Substitutions in a minibinder against a SurA N-terminal domain-containing protein from Actinomycetota

Target sequence: MSAVAVVGALAGCSAKPGVAATVNGQEISTQEVATTISDFEPLSGDIAASAVLNELVLEPIYLKVAEKYDVAVSVDDAKSAIASAFEGQTTIPDSAGTIAIARFELTANKISESTDASAIAEEIAAELKAASISVNPRFGTFDPETASVTSVVTSPTTPAWQFATATPTATATPTQ

Starting binder sequence: NKMKEFLEQNAFIFFIIYIFLYKKTKKKRKKKGDDNEEAIRAEAIKKTYKFVLFNFKIYIKLQ

This is the structural model for those sequences.
Amino acid sequence: MSAVAVVGALAGCSAKPGVAATVNGQEISTQEVATTISDFEPLSGDIAASAVLNELVLEPIYLKVAEKYDVAVSVDDAKSAIASAFEGQTTIPDSAGTIAIARFELTANKISESTDASAIAEEIAAELKAASISVNPRFGTFDPETASVTSVVTSPTTPAWQFATATPTATATPTQ
Amino acid sequence: NKMKEFLEQNAFIFFIIYIFLYKKTKKKRKKKGDDNEEAIRAEAIKKTYKFVLFNFKIYIKLQ
């Protein structure tokens, strides 16, 4: 029971009202998660809190290393990308969680294109292994070996990777 | 297959980056007068695969 109690002690954010996760002592609020889910609804439909938390947990770790290598994407560039992505929508979201997701996605992309990509990947892996991360069990489980917040099952009906494997017009490629 | 599981577990990440890359590519090509939708999607998909492979490398390092 002692080992289980130690793991349970890391769930301290779950006993604290309004906290969905912590990353190295920085709190991610349940309100931030809820707002972010609502913000992305026009693009993705209803998404699980675990999917949002996955990105919000990774963002500070990726950004820390990216800033060291001067490849971090700015808040202003993230806001520009959000405005472009939500083009044609009634409202352009500006919540902290949505900005953080955009920064994460764009920064990780910029890292992948960097000549330092391999060195940065090693440092990110090391930071993830060293990070103190806890997730409120209402929203999912953080697995340090995969560096992800997961629910019970990732739905095979989530379309993003299926769209990424298909060409838009001339080539019909099975996605399942 | 570790890659299939990785893609399924992180589907939202890859969906969002595709949208960002698609819009960036479309804006860039429109400035050049090249708005071929098939080419825009193909370029965005190619960049999304690079992003996926990079993040898969991190996933493997954690194993």

All structures and effects here are computed predictions, not measurements, and real binding may differ.

What does F54L/L62E, in the binder's second helix, do to the starting design? It is predicted to bind far worse, so the start remains the parent sequence. Binder F54 lies across target I111, S112, A117 and A121, whereas leucine reaches only S112. Binder L62 nestles among target A125, L128, K129 and A147, but glutamate meets S148 instead, and the binder shifts. Both substitutions give up largely nonpolar contact, so either could be responsible.

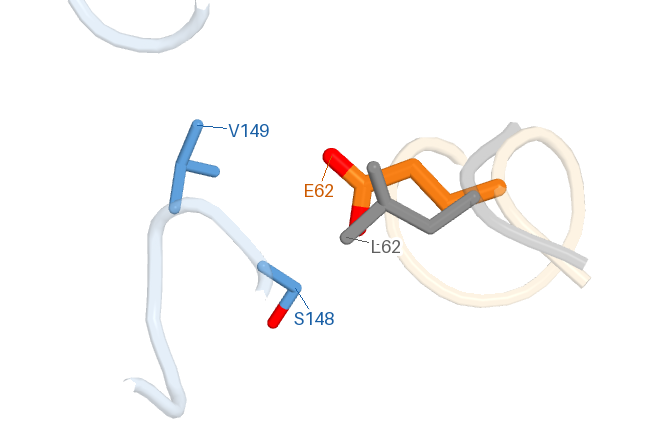
L62E near target S148 and V149, with the old binder laid onto the new pose, the old side chain gray, the new one orange and target residues blue. Here and below, any dashes link polar atoms that lie close in one sampled model; the text goes by what most predictions agree on, which may be fewer bonds.

How does L7I/K23G, in the first helix, compare? Predicted binding is essentially unchanged, and the parent sequence stays. Binder position 7 has no consistent contact with either side chain. Glycine at 23 gives up the lysine's contact with target S84 and A85, which suggests that this contact contributes little.

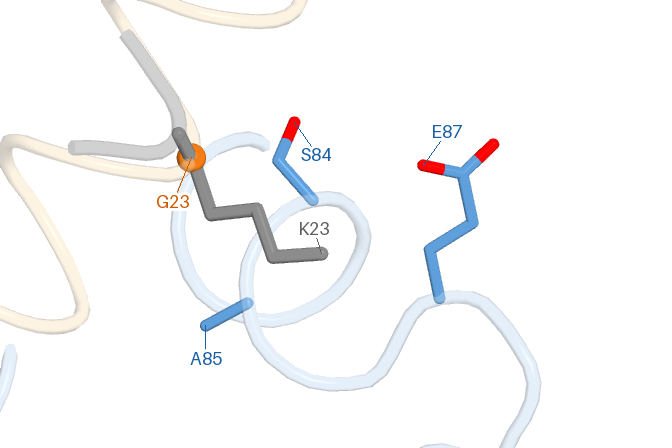
K23G beside target S84, A85 and E87.

What follows from F12V/Y49F? The result is a large predicted loss, and the variant is dropped. In the first helix, binder F12 spans target F40, I47, A51 and E55, while the smaller valine keeps only I47 and A51. Binder position 49 makes no lasting contact before or after, so removal of the ring at 12 is the likelier cause.

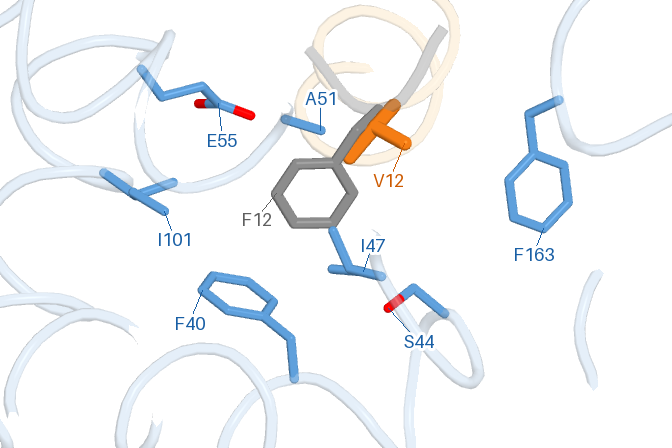
F12V among target F40, I47, A51 and E55.

And if the substitutions are F12A/I45Q? This variant is expected to be a much weaker binder and is set aside. Alanine at 12 only grazes target S44 and I47, the pose moves, and binder N10 loses its hydrogen bond to target N54. Binder position 45 stays clear of the target, so the evidence again points to a need for nonpolar bulk at 12.

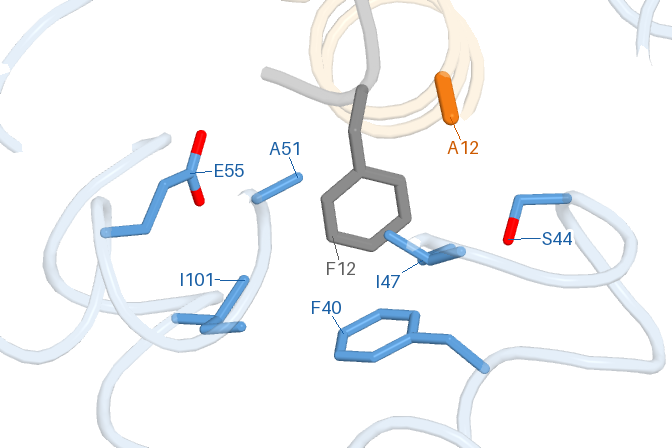
F12A near target F40, S44, I47 and A51.

How does the binder respond to E8R/I17K? Predicted binding is sharply reduced, and neither substitution is kept. In the parent sequence, binder I17 rests against target E105, while E8 has no regular partner. Lysine might seem a natural match for that glutamate, but no reliable bound arrangement emerges for the variant, so there are no new contacts to explain the loss.

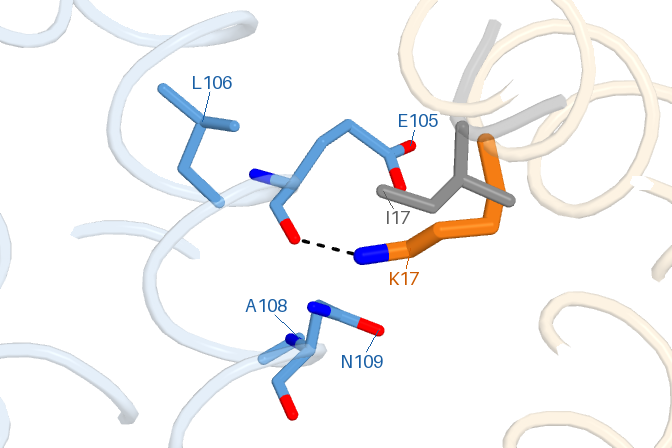
I17K with target E105, L106, A108 and N109.

What is the effect of Q9E/I13M in the first helix? It is predicted to bind better and becomes the parent sequence. Methionine at 13 touches target E55 and F104, as isoleucine did, and binder position 9 trades faint contact with target T146 and S148 for faint contact with T150. Binder I17 gains a backbone hydrogen bond to target E105, and binder F51 now reaches E105 too, although K61 and Q63 at the binder's end lose hydrogen bonds. Flexible, unbranched methionine may let the helix settle more comfortably, but its effect cannot be separated from that of Q9E.

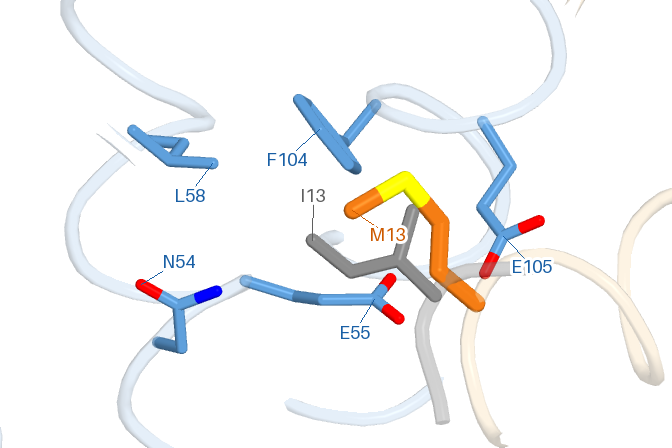
I13M beside target E55, L58, F104 and E105.

Where does F15K/N55H, with a substitution in each helix, leave the design? Predicted binding stays about level, so the variant is not adopted. Binder F15 leans on target L43 and S44; lysine loses L43 but hydrogen-bonds to the S44 backbone. Histidine at 55 exchanges a hydrogen bond to target Y62 for contact with A108 and T150. The pose shifts, and the new interactions may roughly offset the old.

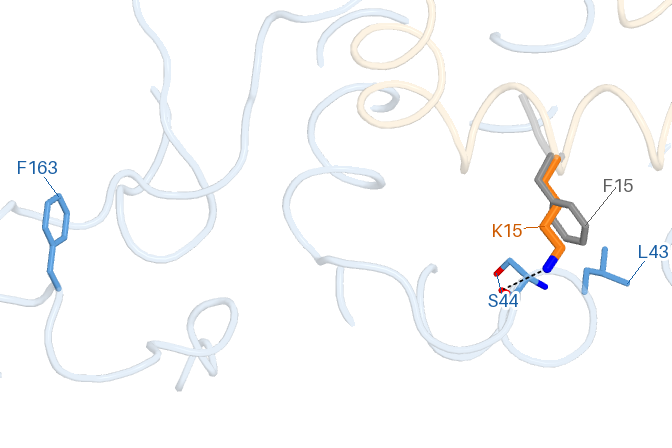
F15K near target L43, S44 and F163.

What happens with E8D/I19V? There is no appreciable predicted change, and the parent sequence is retained. Binder E8 now lies against target W161, which the shorter aspartate only brushes. Valine at 19 keeps target A85 but no longer reaches L43. Both positions appear to tolerate a little trimming.

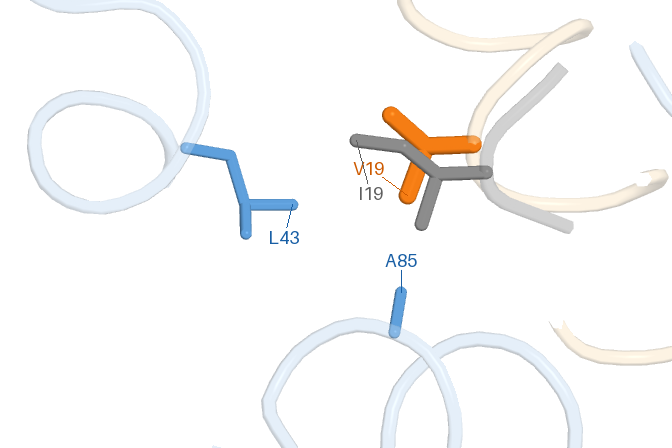
I19V with target L43 and A85.

How does K47R/K61L, in the second helix, fare? It brings a predicted gain, and both substitutions join the parent sequence. Binder K47 only skims target N109 and E113, whereas arginine forms a salt bridge with E113. Leucine at 61 gives up a salt bridge to target E122 but lies along A121, E122 and A125, and its backbone hydrogen-bonds to K129. As the pose adjusts, binder L21 meets target N109 and binder K57 hydrogen-bonds to target S118. Arginine's reach and leucine's fit against small alanines could each help.

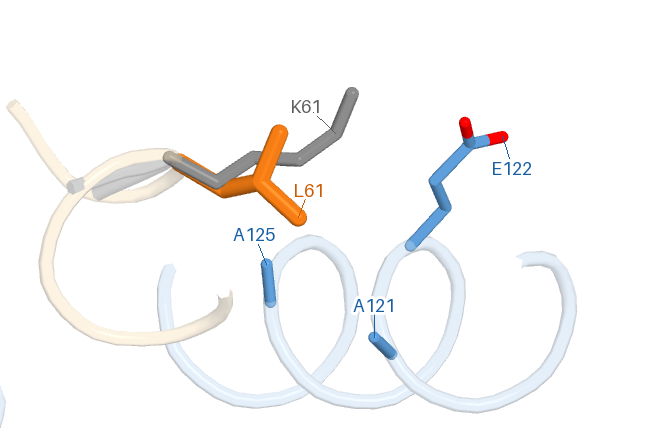
K61L against target A121, E122 and A125.

What does M13N/F54N do? It is predicted to bind much worse and is discarded. Asparagine at 13 stays by target E55, adding a backbone hydrogen bond, but loses F104. Asparagine at 54 retains only target S112, leaving I111, A117 and A121, just as leucine did. Small polar side chains probably cover these nonpolar surfaces poorly, though the two effects are mixed here.

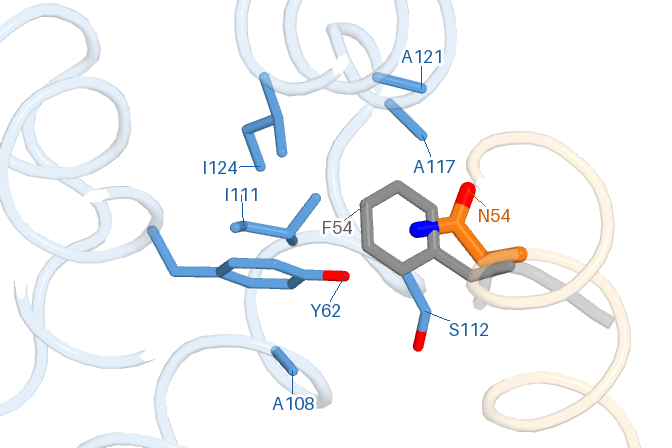
F54N near target I111, S112, A117 and A121.

What about F12T/I58W? Predicted binding is reduced, so the parent sequence stands. Threonine at 12 holds target I47 and A51 but loses F40, S44 and E55. In the second helix, binder I58 fits among target Y62, A121 and I124, while tryptophan lies over S118, A121 and E122 in a shifted pose, perhaps because it is too large for the original site. The contacts do not explain why this loss is milder than with the similarly sized valine at 12.

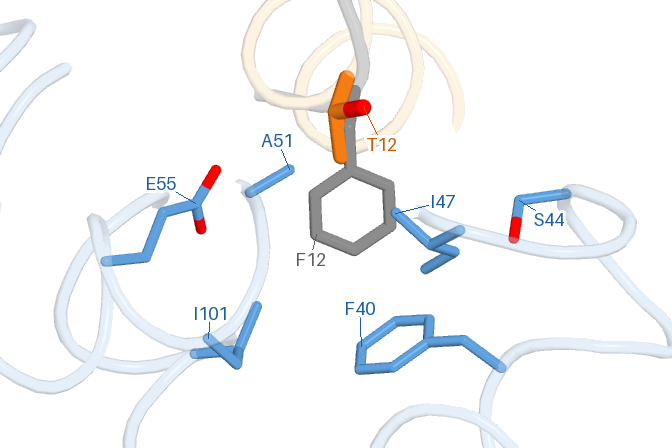
F12T among target F40, S44, I47, A51 and E55.

How does K50S/N55Q measure up? It is predicted to bind about as well and is not carried forward. Serine at 50 loses the lysine's contact with target E113. Glutamine at 55 preserves the hydrogen bond to target Y62 and also rests against that residue. Together with the histidine variant, this suggests that binder position 55 accepts several polar side chains.

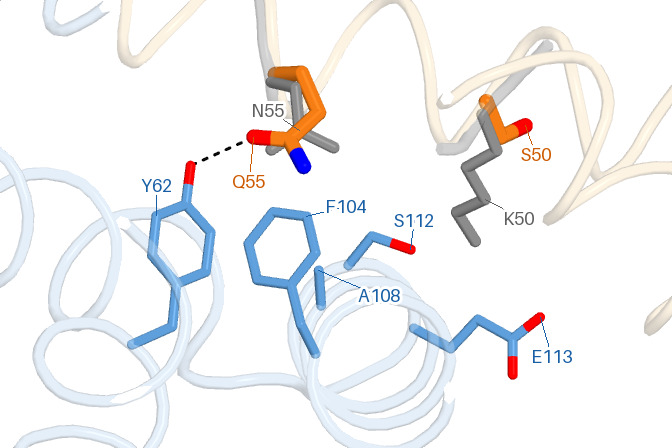
N55Q and K50S with target Y62, A108, S112 and E113.

What comes of F20I/K23Y in the first helix? Predicted binding is practically unchanged, and the parent sequence remains. Binder F20 touches target A81, A85, A102, E105 and L106, of which isoleucine keeps A102 and L106. Tyrosine at 23 takes over the contact with target S84 and A85, and binder K24 now reaches target L106. A broad footprint evidently need not make a ring essential, although the tyrosine could be compensating.

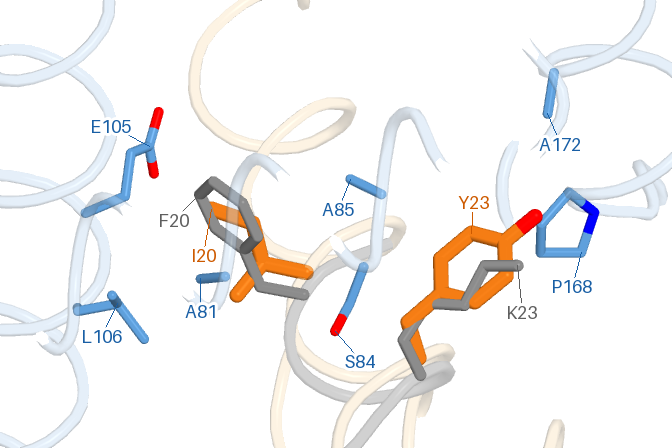
F20I and K23Y near target A81, S84, A85, E105 and L106.

What is expected of K4I/I16V? There is neither a clear predicted gain nor a loss, and the variant is left aside. Binder position 4 does not engage the target in either form. Valine at 16 reaches target F40 and E105 just as isoleucine does, so the extra carbon seems dispensable.

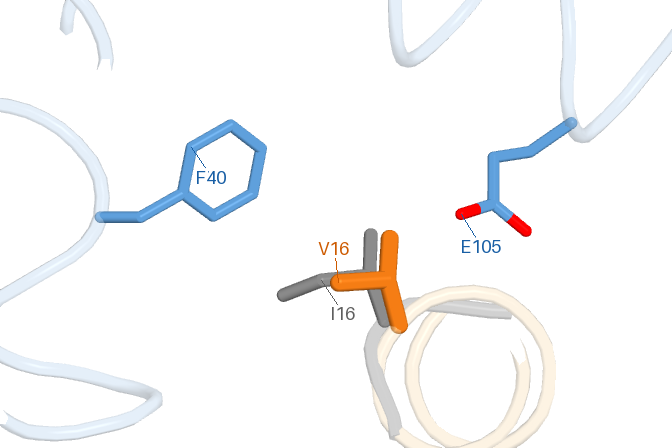
I16V with target F40 and E105.

How does M13H/I19L perform? It is expected to be a far weaker binder and is not kept. Histidine at 13 retains target F104 but leaves E55 and hydrogen-bonds to E105. The binder shifts, and its F12 loses target F40 and S44. Leucine at 19 preserves the contacts with target L43 and A85, so the rigid, polar histidine is the more plausible cause.

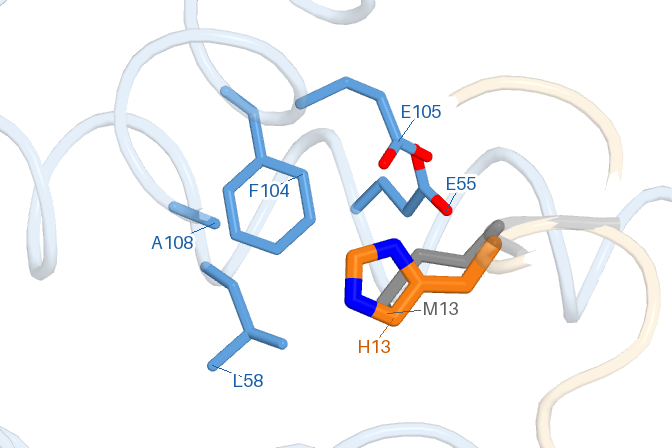
M13H beside target E55, F104 and E105.

What does F12K/L21N change? The outcome is a predicted loss, leaving the parent sequence in place. Lysine at 12 lies along target D46 and I47 and hydrogen-bonds to the D46 backbone, abandoning F40, S44, A51 and E55. Asparagine at 21 turns a packing contact with target N109 into a hydrogen bond. In the altered pose, binder M13 leaves target F104 for I47, A51 and I101, which may partly make up for the missing ring.

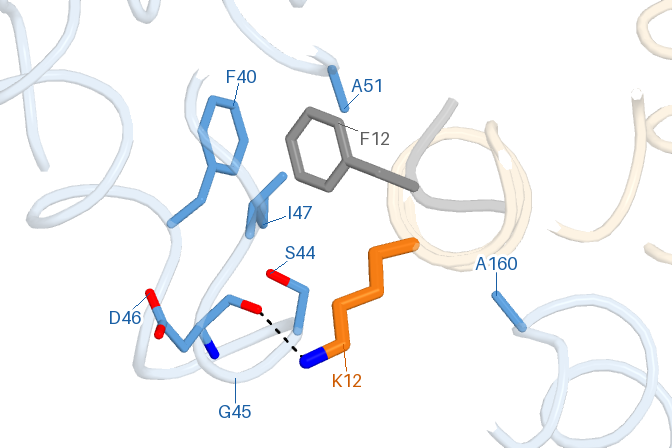
F12K near target F40, D46, I47 and A51.

What happens when the substitutions are M13N/L21A? Predicted binding is greatly reduced, and the variant is dropped. Asparagine at 13 again makes a backbone hydrogen bond to target E55 while losing F104, and binder I17 loses its backbone hydrogen bond to target E105. Alanine at 21 no longer reaches target N109. The large loss recurs with F54 intact, which implicates M13N, although L21A may contribute.

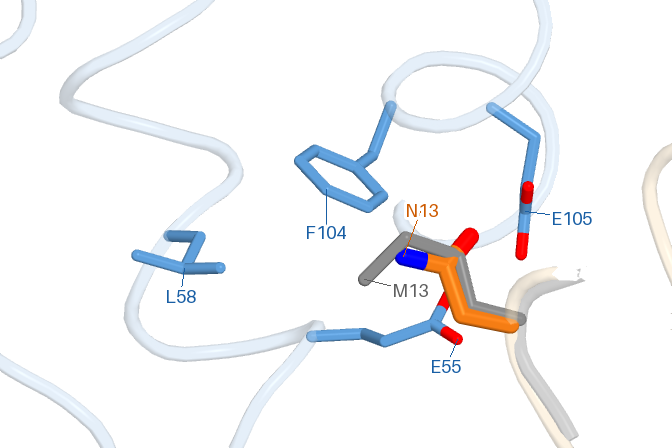
M13N with target E55, L58, F104 and E105.

The best design overall carries Q9E/I13M/K47R/K61L. It is predicted to bind better than the start, and its interface is modelled with confidence.

Final binder sequence: NKMKEFLEENAFMFFIIYIFLYKKTKKKRKKKGDDNEEAIRAEAIKRTYKFVLFNFKIYILLQ

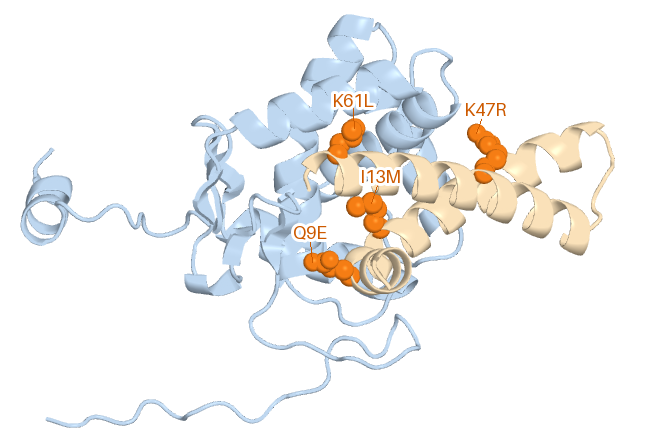
The whole final complex, with the target pale blue, the binder pale orange and side chains that differ from the start as orange spheres.

What does this target want from a binder? The predictions favor nonpolar anchors on both helices, though every substitution was tested alongside another. On the first helix, they favor phenylalanine at 12, covering target F40, I47 and A51, and methionine at 13 against target F104, introduced together with E9. On the second, they favor keeping F54 over target I111, A117 and A121, I58 beside target Y62 and I124, and L62 against target A125 and L128. Arginine at 47, paired with target E113, and leucine at 61, along target A121 and A125, are favored as a combination.

Binder positions 15, 16, 19, 20, 23, 50 and 55 tolerate at least some changes without a predicted gain. The predictions argue against smaller or charged residues at 12, asparagine or histidine at 13, and shrinking 54. Tryptophan at 58, glutamate at 62 and E8R/I17K also warrant caution, though their separate effects are unresolved. Above all, variants that exchange the nonpolar contacts at 12 or 13 for a new hydrogen bond are consistently expected to be weaker binders.